The target is a MarR family transcriptional regulator from Actinomycetes: MGGVDTRLASELAQVLAAMRRVVRRRLATSRPPRLPAGQVDLLVAVEEDPGIGIAAAARVLHLADNSVSGLVNALVEAGLLRRETDPGDRRAARLFLTPAAFERLNGWREARAELVGRALERLDDGDREAVAAALPALRRLLDEMRQEEGAS

The starting design is an 89-residue helical minibinder: MAEELEEAISKFQALKSRKDEKALEKGYKKIMEEIKKEFGEGSKPFKELEELFKEMKKAISEKDKFGFNFLFNQFMVKLFKVLEELEKR

Folding the sequences together gives this model.
């Protein structure tokens, strides 16, 4: 069987996609209404960089400024973002999460961790240890994937 | 009372993006002074927030960005719950 790296890449991508689908399906019925993916991406960008402006968020998300402005307006109306005027430039918006946004993001993370955690408990010790040992390498793999995106 | 804590929490959120550990710790201490006044140093919310911040500092020293972001979110959620509890008084 040739292409060992190709098989690893294919199997890893398949496992990650399948795990994501299981988590989404299991959590679909017990959470607030699902936000569109673009809105979730903006919330995460603001969570990582509170005070980020629209132009900077557009660069992070690879979207046009006016597309990000539309996402901001929707999230402000939904009570998930607040907009502040930059003290040094009143035309520049600074974006922050509201309490409701923190609760929503944390709630999703806790629900996902609980689901995955119960599955981890059913693994034998060897498999659980193998999963734990792989996490640092998976984080480095994620970093490499992100650098390739930004280098383009 | 609640207003001072709310303002300190808001300023603390903004400090995350400055990547300045000393400023972050100063904001933390201001928050904890307000919580101590309202709940006491031995209280559950005080102890829990203290432990979370300790873990955040460890994540910073280990350059664990994923862990830091997770802990920062948990810290903010707990702060907003404490603020909500104060506003009900």
């Amino acid at each position: 069987m040739g292409g060992v790296d190709t098989r690893l890449a294919s199997e890893l991508a398949q496992v990650l996609a399948a795990m994501r689908r299981v988590v989404r399906r299991r959590l679909a019925t017990s959470r607030p209404p699902r936000l569109p993916a673009g809105q979730v991406d903006l919330l995460v960008a603001v969570e990582e960089d509170p005070g980020i402006g629209i132009a900077a968020a557009a660069r992070v998300l690879h979207l046009a400024d006016n597309s990000v402005s539309g996402l901001v307006n929707a999230l402000v109306e939904a009570g998930l973002l607040r907009r502040e005027t930059d003290p040094g430039d009143r035309r520049a918006a600074r974006l922050f999460l509201t309490p409701a946004a923190f609760e929503r993001l944390n709630g999703w993370r806790e629900a996902r961790a609980e689901l995955v955690g119960r599955a981890l408990e059913r693994l034998d010790d060897g498999d659980r240890e193998a999963v734990a040992a792989a996490l640092p390498a998976l984080r480095r793999l994620l970093d490499e994937m992100r650098q390739e995106e930004g280098a383009s | 009372m609640a207003e001072e804590l709310e303002e300190a929490i808001s300023k603390f959120q903004a400090l995350k993006s400055r990547k300045d550990e000393k400023a972050l710790e100063k904001g933390y201490k201001k928050i904890m002074e307000e919580i101590k006044k309202e709940f006491g140093e031995g209280s559950k919310p005080f102890k829990e927030l203290e432990e979370l911040f300790k873990e955040m500092k460890k994540a910073i020293s280990e350059k664990d960005k994923f862990g830091f972001n997770f802990l920062f979110n948990q810290f903010m959620v707990k702060l907003f719950k404490v603020l909500e509890e104060l506003e009900k008084r």

The binder approaches the site with its first and fourth helices. The first lies against target P50 and F96, with hydrogen bonds to R82 and to the backbone at E47, P50 and L97. The fourth rests on target P99, F102 and N106, hydrogen bonds to E47, and reaches R139. Every structure and binding effect here is predicted by computation, and none is measured. Each design is made from the best one so far, called the parent sequence, and compared with it. Mutations are always in the binder.

Should I expect S10->N, F66->W and F80->Y to boost binding?

Yes, a boost is predicted, and this design becomes the parent sequence. The larger ring of W66 keeps the contact with target R139 and also reaches L142, plausibly burying more nonpolar surface. Y80 sits on target P99 and F102, as the phenylalanine does. N10 rests against target R82 without serine's hydrogen bond. The tryptophan is an appealing explanation, but the mutations arrive together and share the credit.

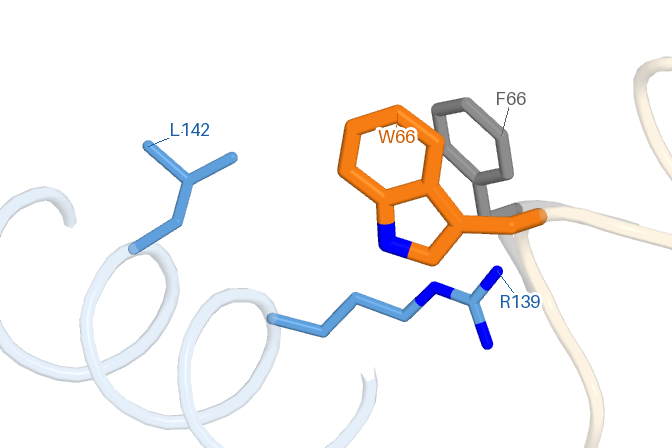
F66->W beside target R139 and L142, with the old side chain gray, the new one orange and target residues blue. Each close-up shows one of several predicted models, with close polar atoms joined by dashes; a bond that most other predictions lack is treated as absent in the text.

Would N10->H and A14->M disrupt binding to the target?

Yes, the prediction is weaker binding. H10 gains hydrogen bonds to target R82 and E84 and touches F96, where M14 also lies. However, binder Q13 loses its contact with F96 and its bond to the target's L97 backbone, and binder S17 loses its bond to the P50 backbone. The bulkier residues may crowd the first helix out of position.

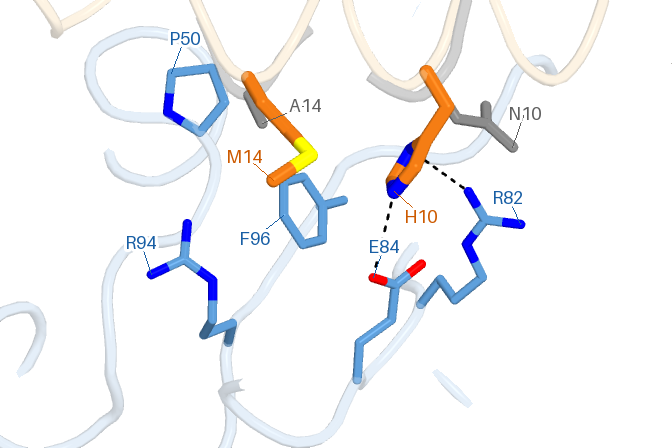
N10->H and A14->M near target R82, E84 and F96.

Are A14->V and V77->L estimated to improve, impair or maintain binding?

They likely impair it. V14 stays on target F96, and L77 adds target E103 to the valine's contacts with F102 and N106. Although binder N10 gains a hydrogen bond to target R82, binder Q13 and S17 again lose their bonds to the target backbone, and Q13 leaves F102. Even modest added bulk seems to unsettle the fit.

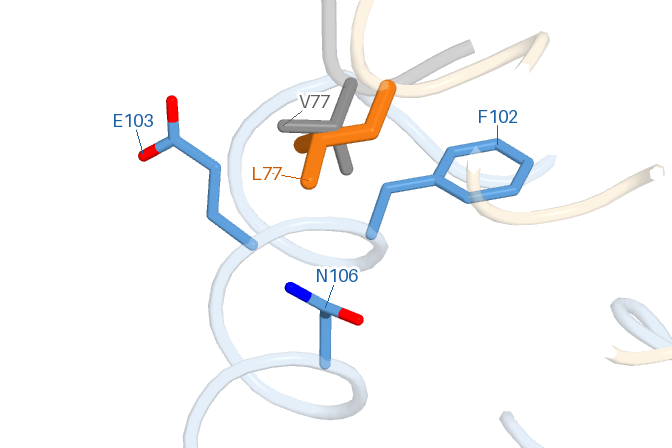
V77->L next to target F102, E103 and N106.

Should I expect A14->M and N73->K to strengthen binding?

No, expect a steep decline, with no reliable bound structure predicted. In the parent sequence, A14 lies against target F96 and N73 hydrogen bonds to target E47. Both replacements are much longer and may not fit, but without a trustworthy structure the cause stays uncertain.

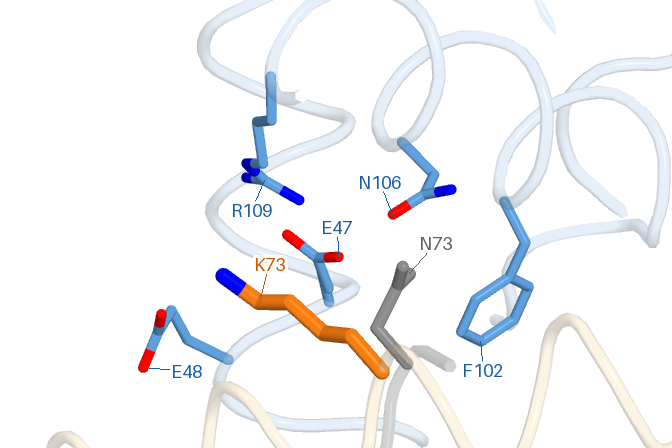
N73->K with target E47, E48 and R109.

Would Q13->E, K16->N and N73->V disrupt binding?

Yes, severe disruption is predicted, and the binder finds no convincing placement. The original residues hydrogen bond to the target: Q13 to the L97 backbone, K16 to the E47 backbone, and N73 to E47. Glutamate lacks glutamine's hydrogen bond donor, asparagine lacks lysine's reach, and valine has no polar group. Any of these losses could contribute.

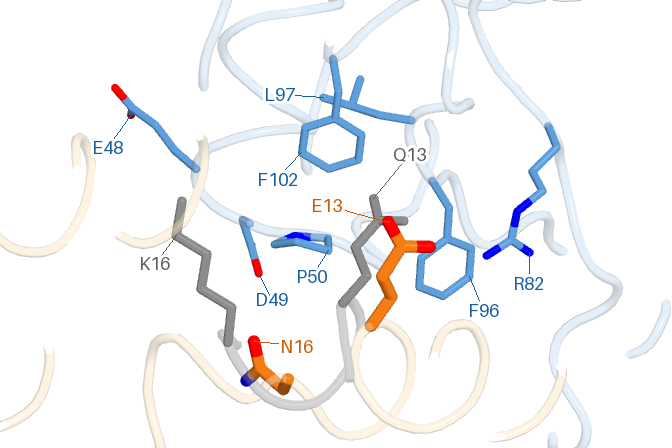
Q13->E and K16->N laid onto the earlier design's pose, near target P50, F96, L97 and F102.

Do A14->S and K16->E improve, impair or maintain predicted binding?

They likely impair it greatly, and the modelled complex is too uncertain to interpret. Serine puts a polar group where alanine meets the ring of target F96. Glutamate cannot donate lysine's hydrogen bond to the target's E47 backbone, and it brings negative charge toward the acidic run of E47, E48 and D49. Repulsion is a reasonable guess.

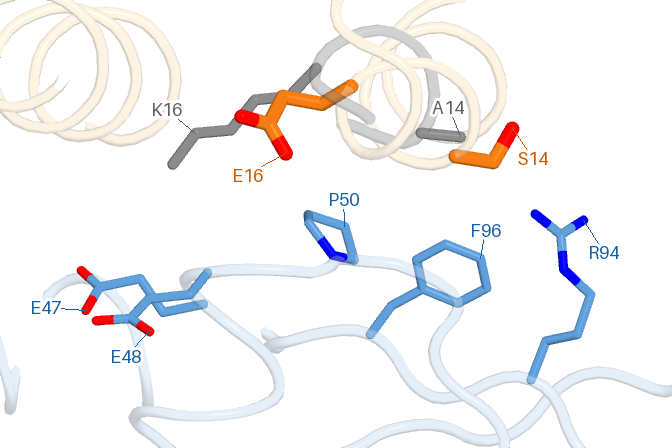
A14->S and K16->E near target E47, E48, P50 and F96.

Should I expect a boost in binding from Q13->I and S17->N?

No, expect a decline. Q13 touches target P50, F96 and F102 while bonding to the L97 backbone, whereas I13 keeps only P50. N17 trades serine's hydrogen bonds with target D49 and the P50 backbone for one with the E48 backbone. Glutamine's combination of length and a polar tip appears hard to replace with a branched, nonpolar side chain.

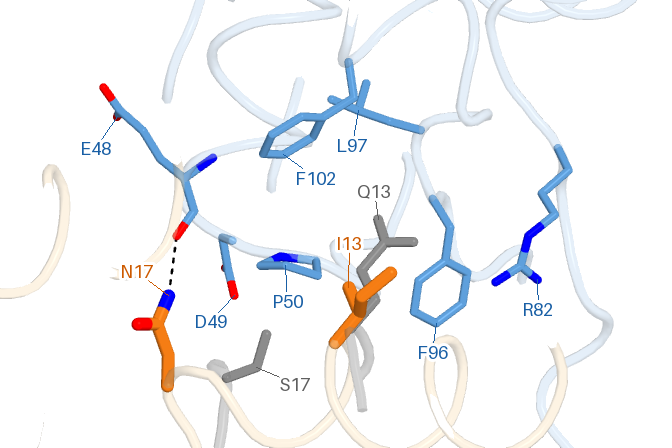
Q13->I and S17->N among target E48, D49, P50, F96, L97 and F102.

Would I60->L and K81->R disrupt binding to the target?

No, they enhance predicted binding, and this design is the new parent sequence. K81 has no lasting target contact, but R81 lies against target E103 and forms a salt bridge with it. Arginine's longer reach and broad charged end probably suit that acid. Position 60 stays off the interface, so R81 is the likelier contributor, though neither mutation is tested alone.

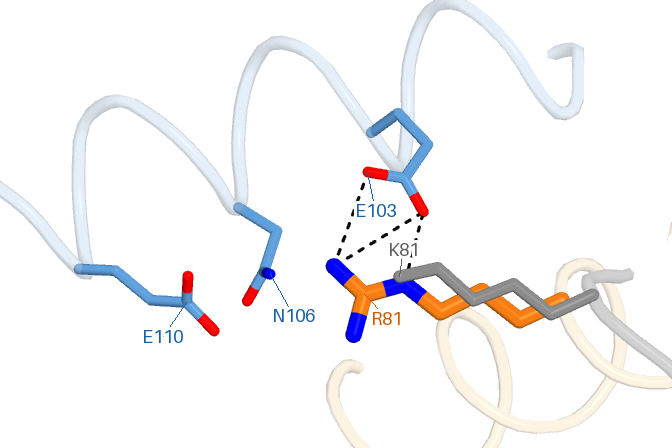
K81->R beside target E103, N106 and E110.

What is the estimate for A23->E and E34->N: improved, impaired or maintained binding?

Binding is likely maintained, and the parent sequence stays. Both positions lie in the binder's second helix and make no steady contact with the target before or after, which probably explains why shifting charge there matters so little.

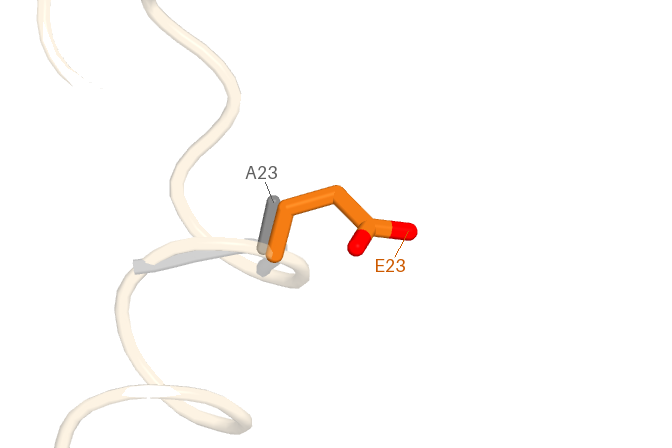
A23->E, with no target residue close enough to draw.

Should I expect K16->L, K65->P and N73->K to boost binding?

No, a large drop is predicted. L16 still touches target P50 but cannot bond to the E47 backbone. P65 loses lysine's faint contact with target D143. K73 replaces asparagine's hydrogen bond with salt bridges to target E47 and E48, yet it also comes close to the positive R109. Salt bridges may be a poor bargain when they bring a like charge nearby and a backbone bond is lost as well.

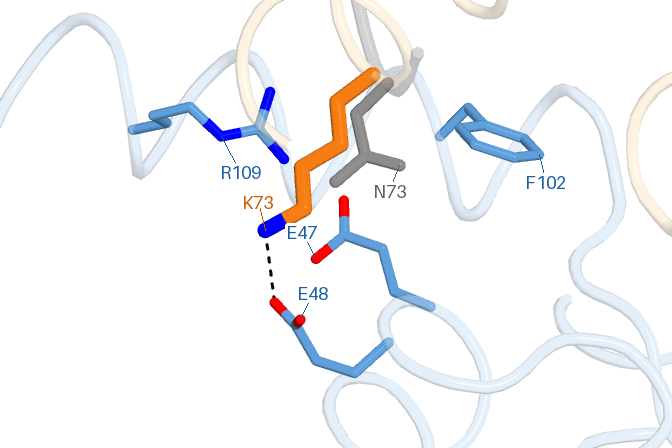
N73->K among target E47, E48, F102 and R109.

Would Q74->N, E87->K and K88->N disturb binding?

No, predicted binding looks undisturbed, and the parent sequence is kept. Position 74 only grazes target N106 with either amide. Positions 87 and 88, at the end of the binder's fourth helix, make no lasting target contact, so there is little to gain or lose.

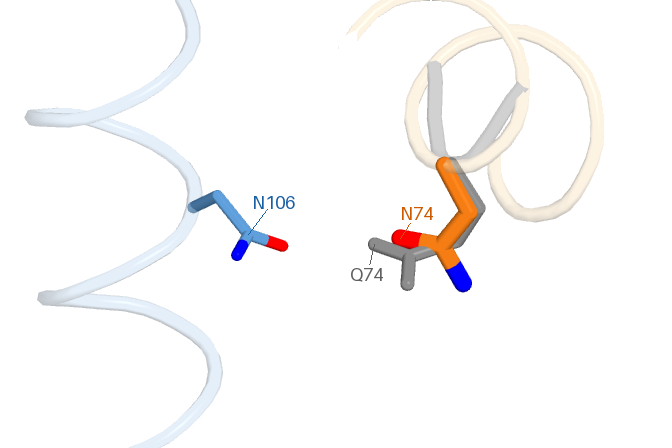
Q74->N next to target N106.

Are N10->Y and S17->D estimated to improve, impair or maintain binding?

They likely impair it severely. Y10 keeps the contact with target R82 and adds F96, and binder E7 gains a salt bridge to R82. However, where S17 hydrogen bonds to target D49, D17 sets one negative charge beside another. That repulsion may outweigh the additions, though the bulky tyrosine could also be costly.

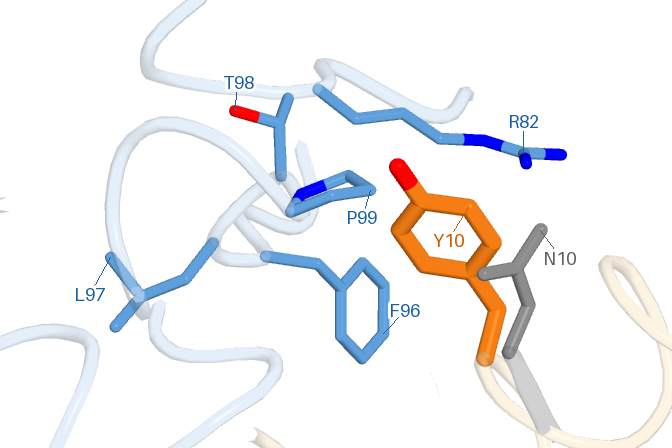
N10->Y near target R82 and F96.

Should I expect Q13->I, L60->I and M76->Q to increase binding?

No, expect a decrease. I13 again keeps only target P50, giving up F96, F102 and the L97 backbone bond. Q76 still meets target F102, but a polar amide probably suits that ring less well than methionine does. Position 60 remains out of contact. Elsewhere, binder N10 leaves target R82 and binder N73 leaves target E47, suggesting a wider shift in the fit.

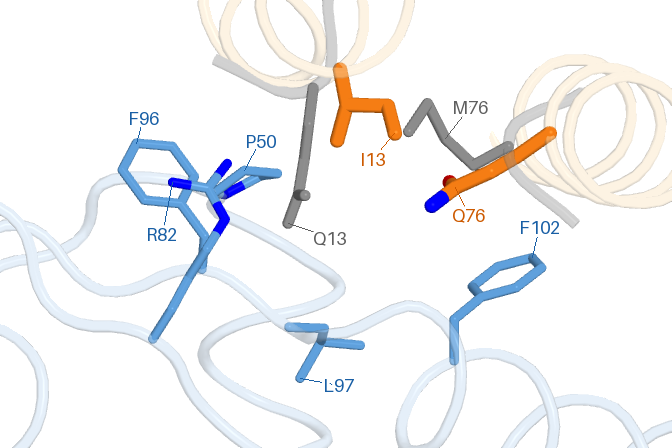
Q13->I and M76->Q near target P50, F96, L97 and F102.

Would N10->Q, M76->V and V77->Y disrupt binding to the target?

Yes, the predicted disruption is large. Q10 stays on target R82 and V76 on target F102, while Y77 adds target E103 to its contacts with F102 and N106. Meanwhile, binder Q13 loses target P50, F96 and the L97 backbone bond. As with leucine at 77, a bigger residue accompanies a loosened Q13, perhaps by propping the binder away from the target.

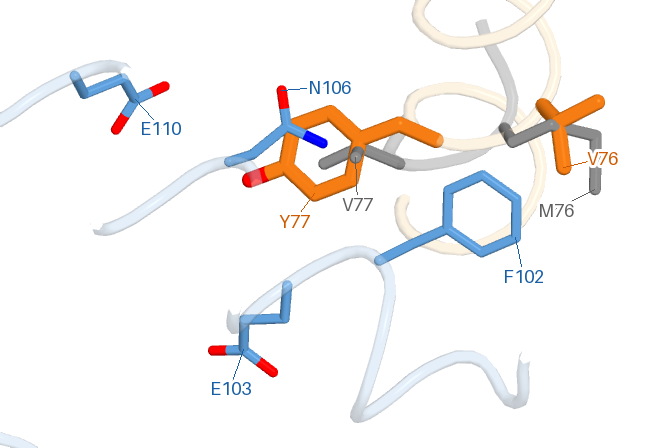
V77->Y and M76->V beside target F102, E103 and N106.

Do Q13->H, Y80->K and R81->L improve, impair or maintain predicted binding?

They likely impair it greatly, and no dependable complex emerges. The mutations replace the glutamine that bonds to the target's L97 backbone, the ring that covers target P99 and F102, and the arginine that pairs with target E103. With both binding helices altered, no single cause can be picked out.

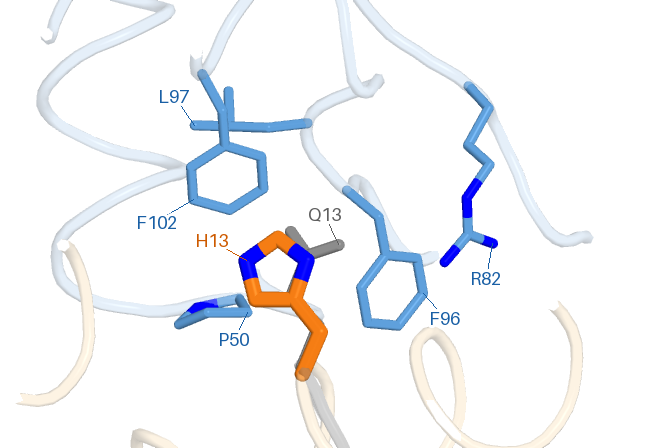
Q13->H laid onto the earlier design's pose, near target P50, F96, L97 and F102.

Should I expect E33->D and K88->N to boost binding?

No, expect essentially no change, so the parent sequence stands. Neither position holds a contact with the target, whichever residue occupies it, and both remain polar.

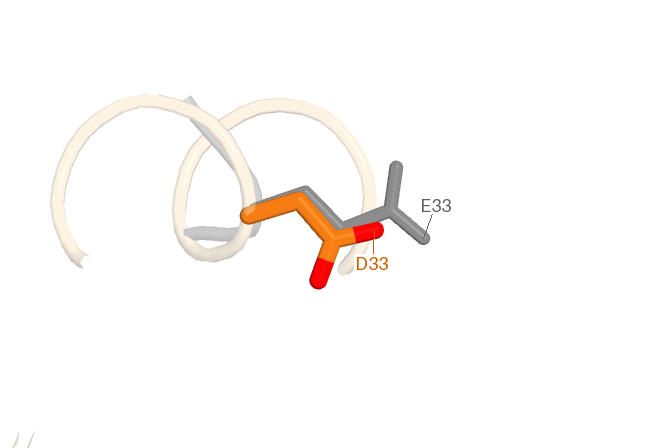
E33->D, with no target residue near enough to show.

Would M1->S and L71->A disrupt binding?

No, binding looks undisturbed in the prediction, and the parent sequence is retained. M1 is at the binder's tip. L71 belongs to the fourth helix but makes no steady target contact, so trimming it removes nothing evident from the interface.

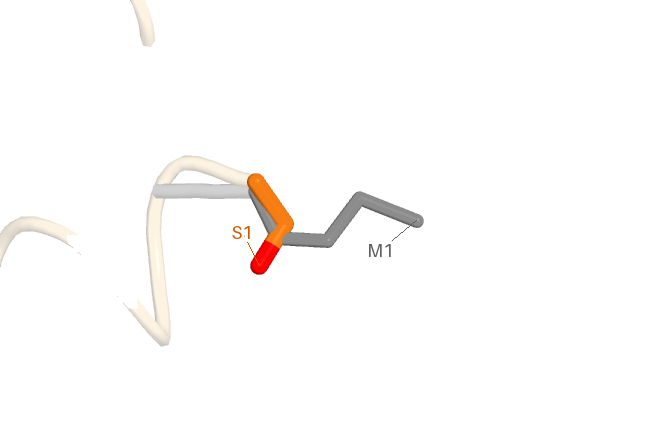
M1->S, with no target residue within drawing distance.

Are A14->L, Q74->N and R81->I estimated to improve, impair or maintain binding?

They likely impair it by a wide margin. I81 loses the contact and salt bridge with target E103, while N74 still just brushes target N106. L14 stays on target F96, but binder N10 leaves target R82 and binder Q13 loses its bond to the L97 backbone. Crowding at 14 and the missing charge pair probably both contribute.

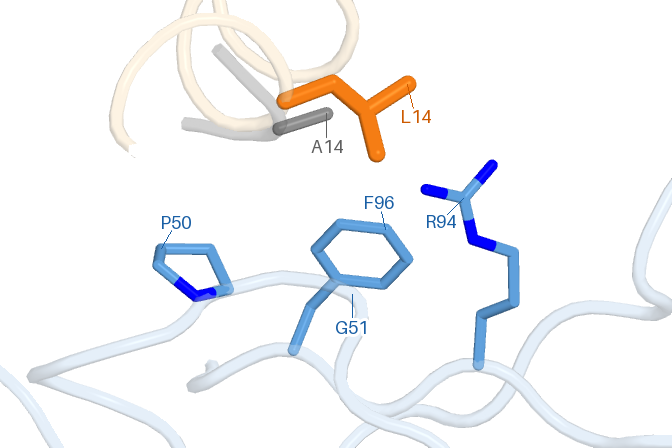
A14->L near target P50, R94 and F96.

The best design overall carries S10->N, I60->L, F66->W, F80->Y and K81->R. It is predicted to bind far better than the starting design, with a confidently modelled interface.

Its sequence is: MAEELEEAINKFQALKSRKDEKALEKGYKKIMEEIKKEFGEGSKPFKELEELFKEMKKALSEKDKWGFNFLFNQFMVKLYRVLEELEKR

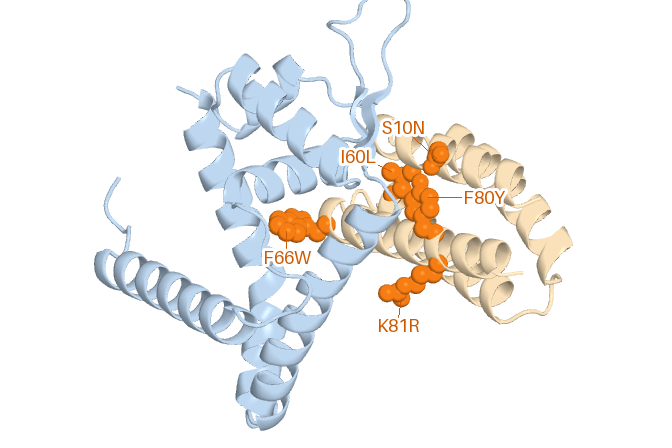
The whole final complex, with the target pale blue, the binder pale orange and side chains that differ from the start as orange spheres.

What does this target want from a binder?

On the first helix, the predictions favor glutamine at 13, lying among target P50, F96 and F102 and bonding to the L97 backbone. They favor alanine at 14 against target F96, lysine at 16 to reach the target's E47 backbone, and serine at 17 beside target D49. A compact asparagine at 10 sits comfortably on target R82.

On the fourth helix, they favor M76, V77 and an aromatic ring at 80 around target F102, with that ring also covering P99. Tryptophan at 66 spans target R139 and L142, neutral asparagine at 73 bonds to target E47, and arginine at 81 pairs with target E103.

They disfavor extra bulk at binder positions 14 and 77, lysine at 73, and acids at 16 or 17 facing the target's E47 to D49 stretch. Because every design combines mutations, these preferences are inferences. The recurring lesson is that new contacts do not appear to make up for losing hydrogen bonds to the target backbone, especially the one from binder Q13.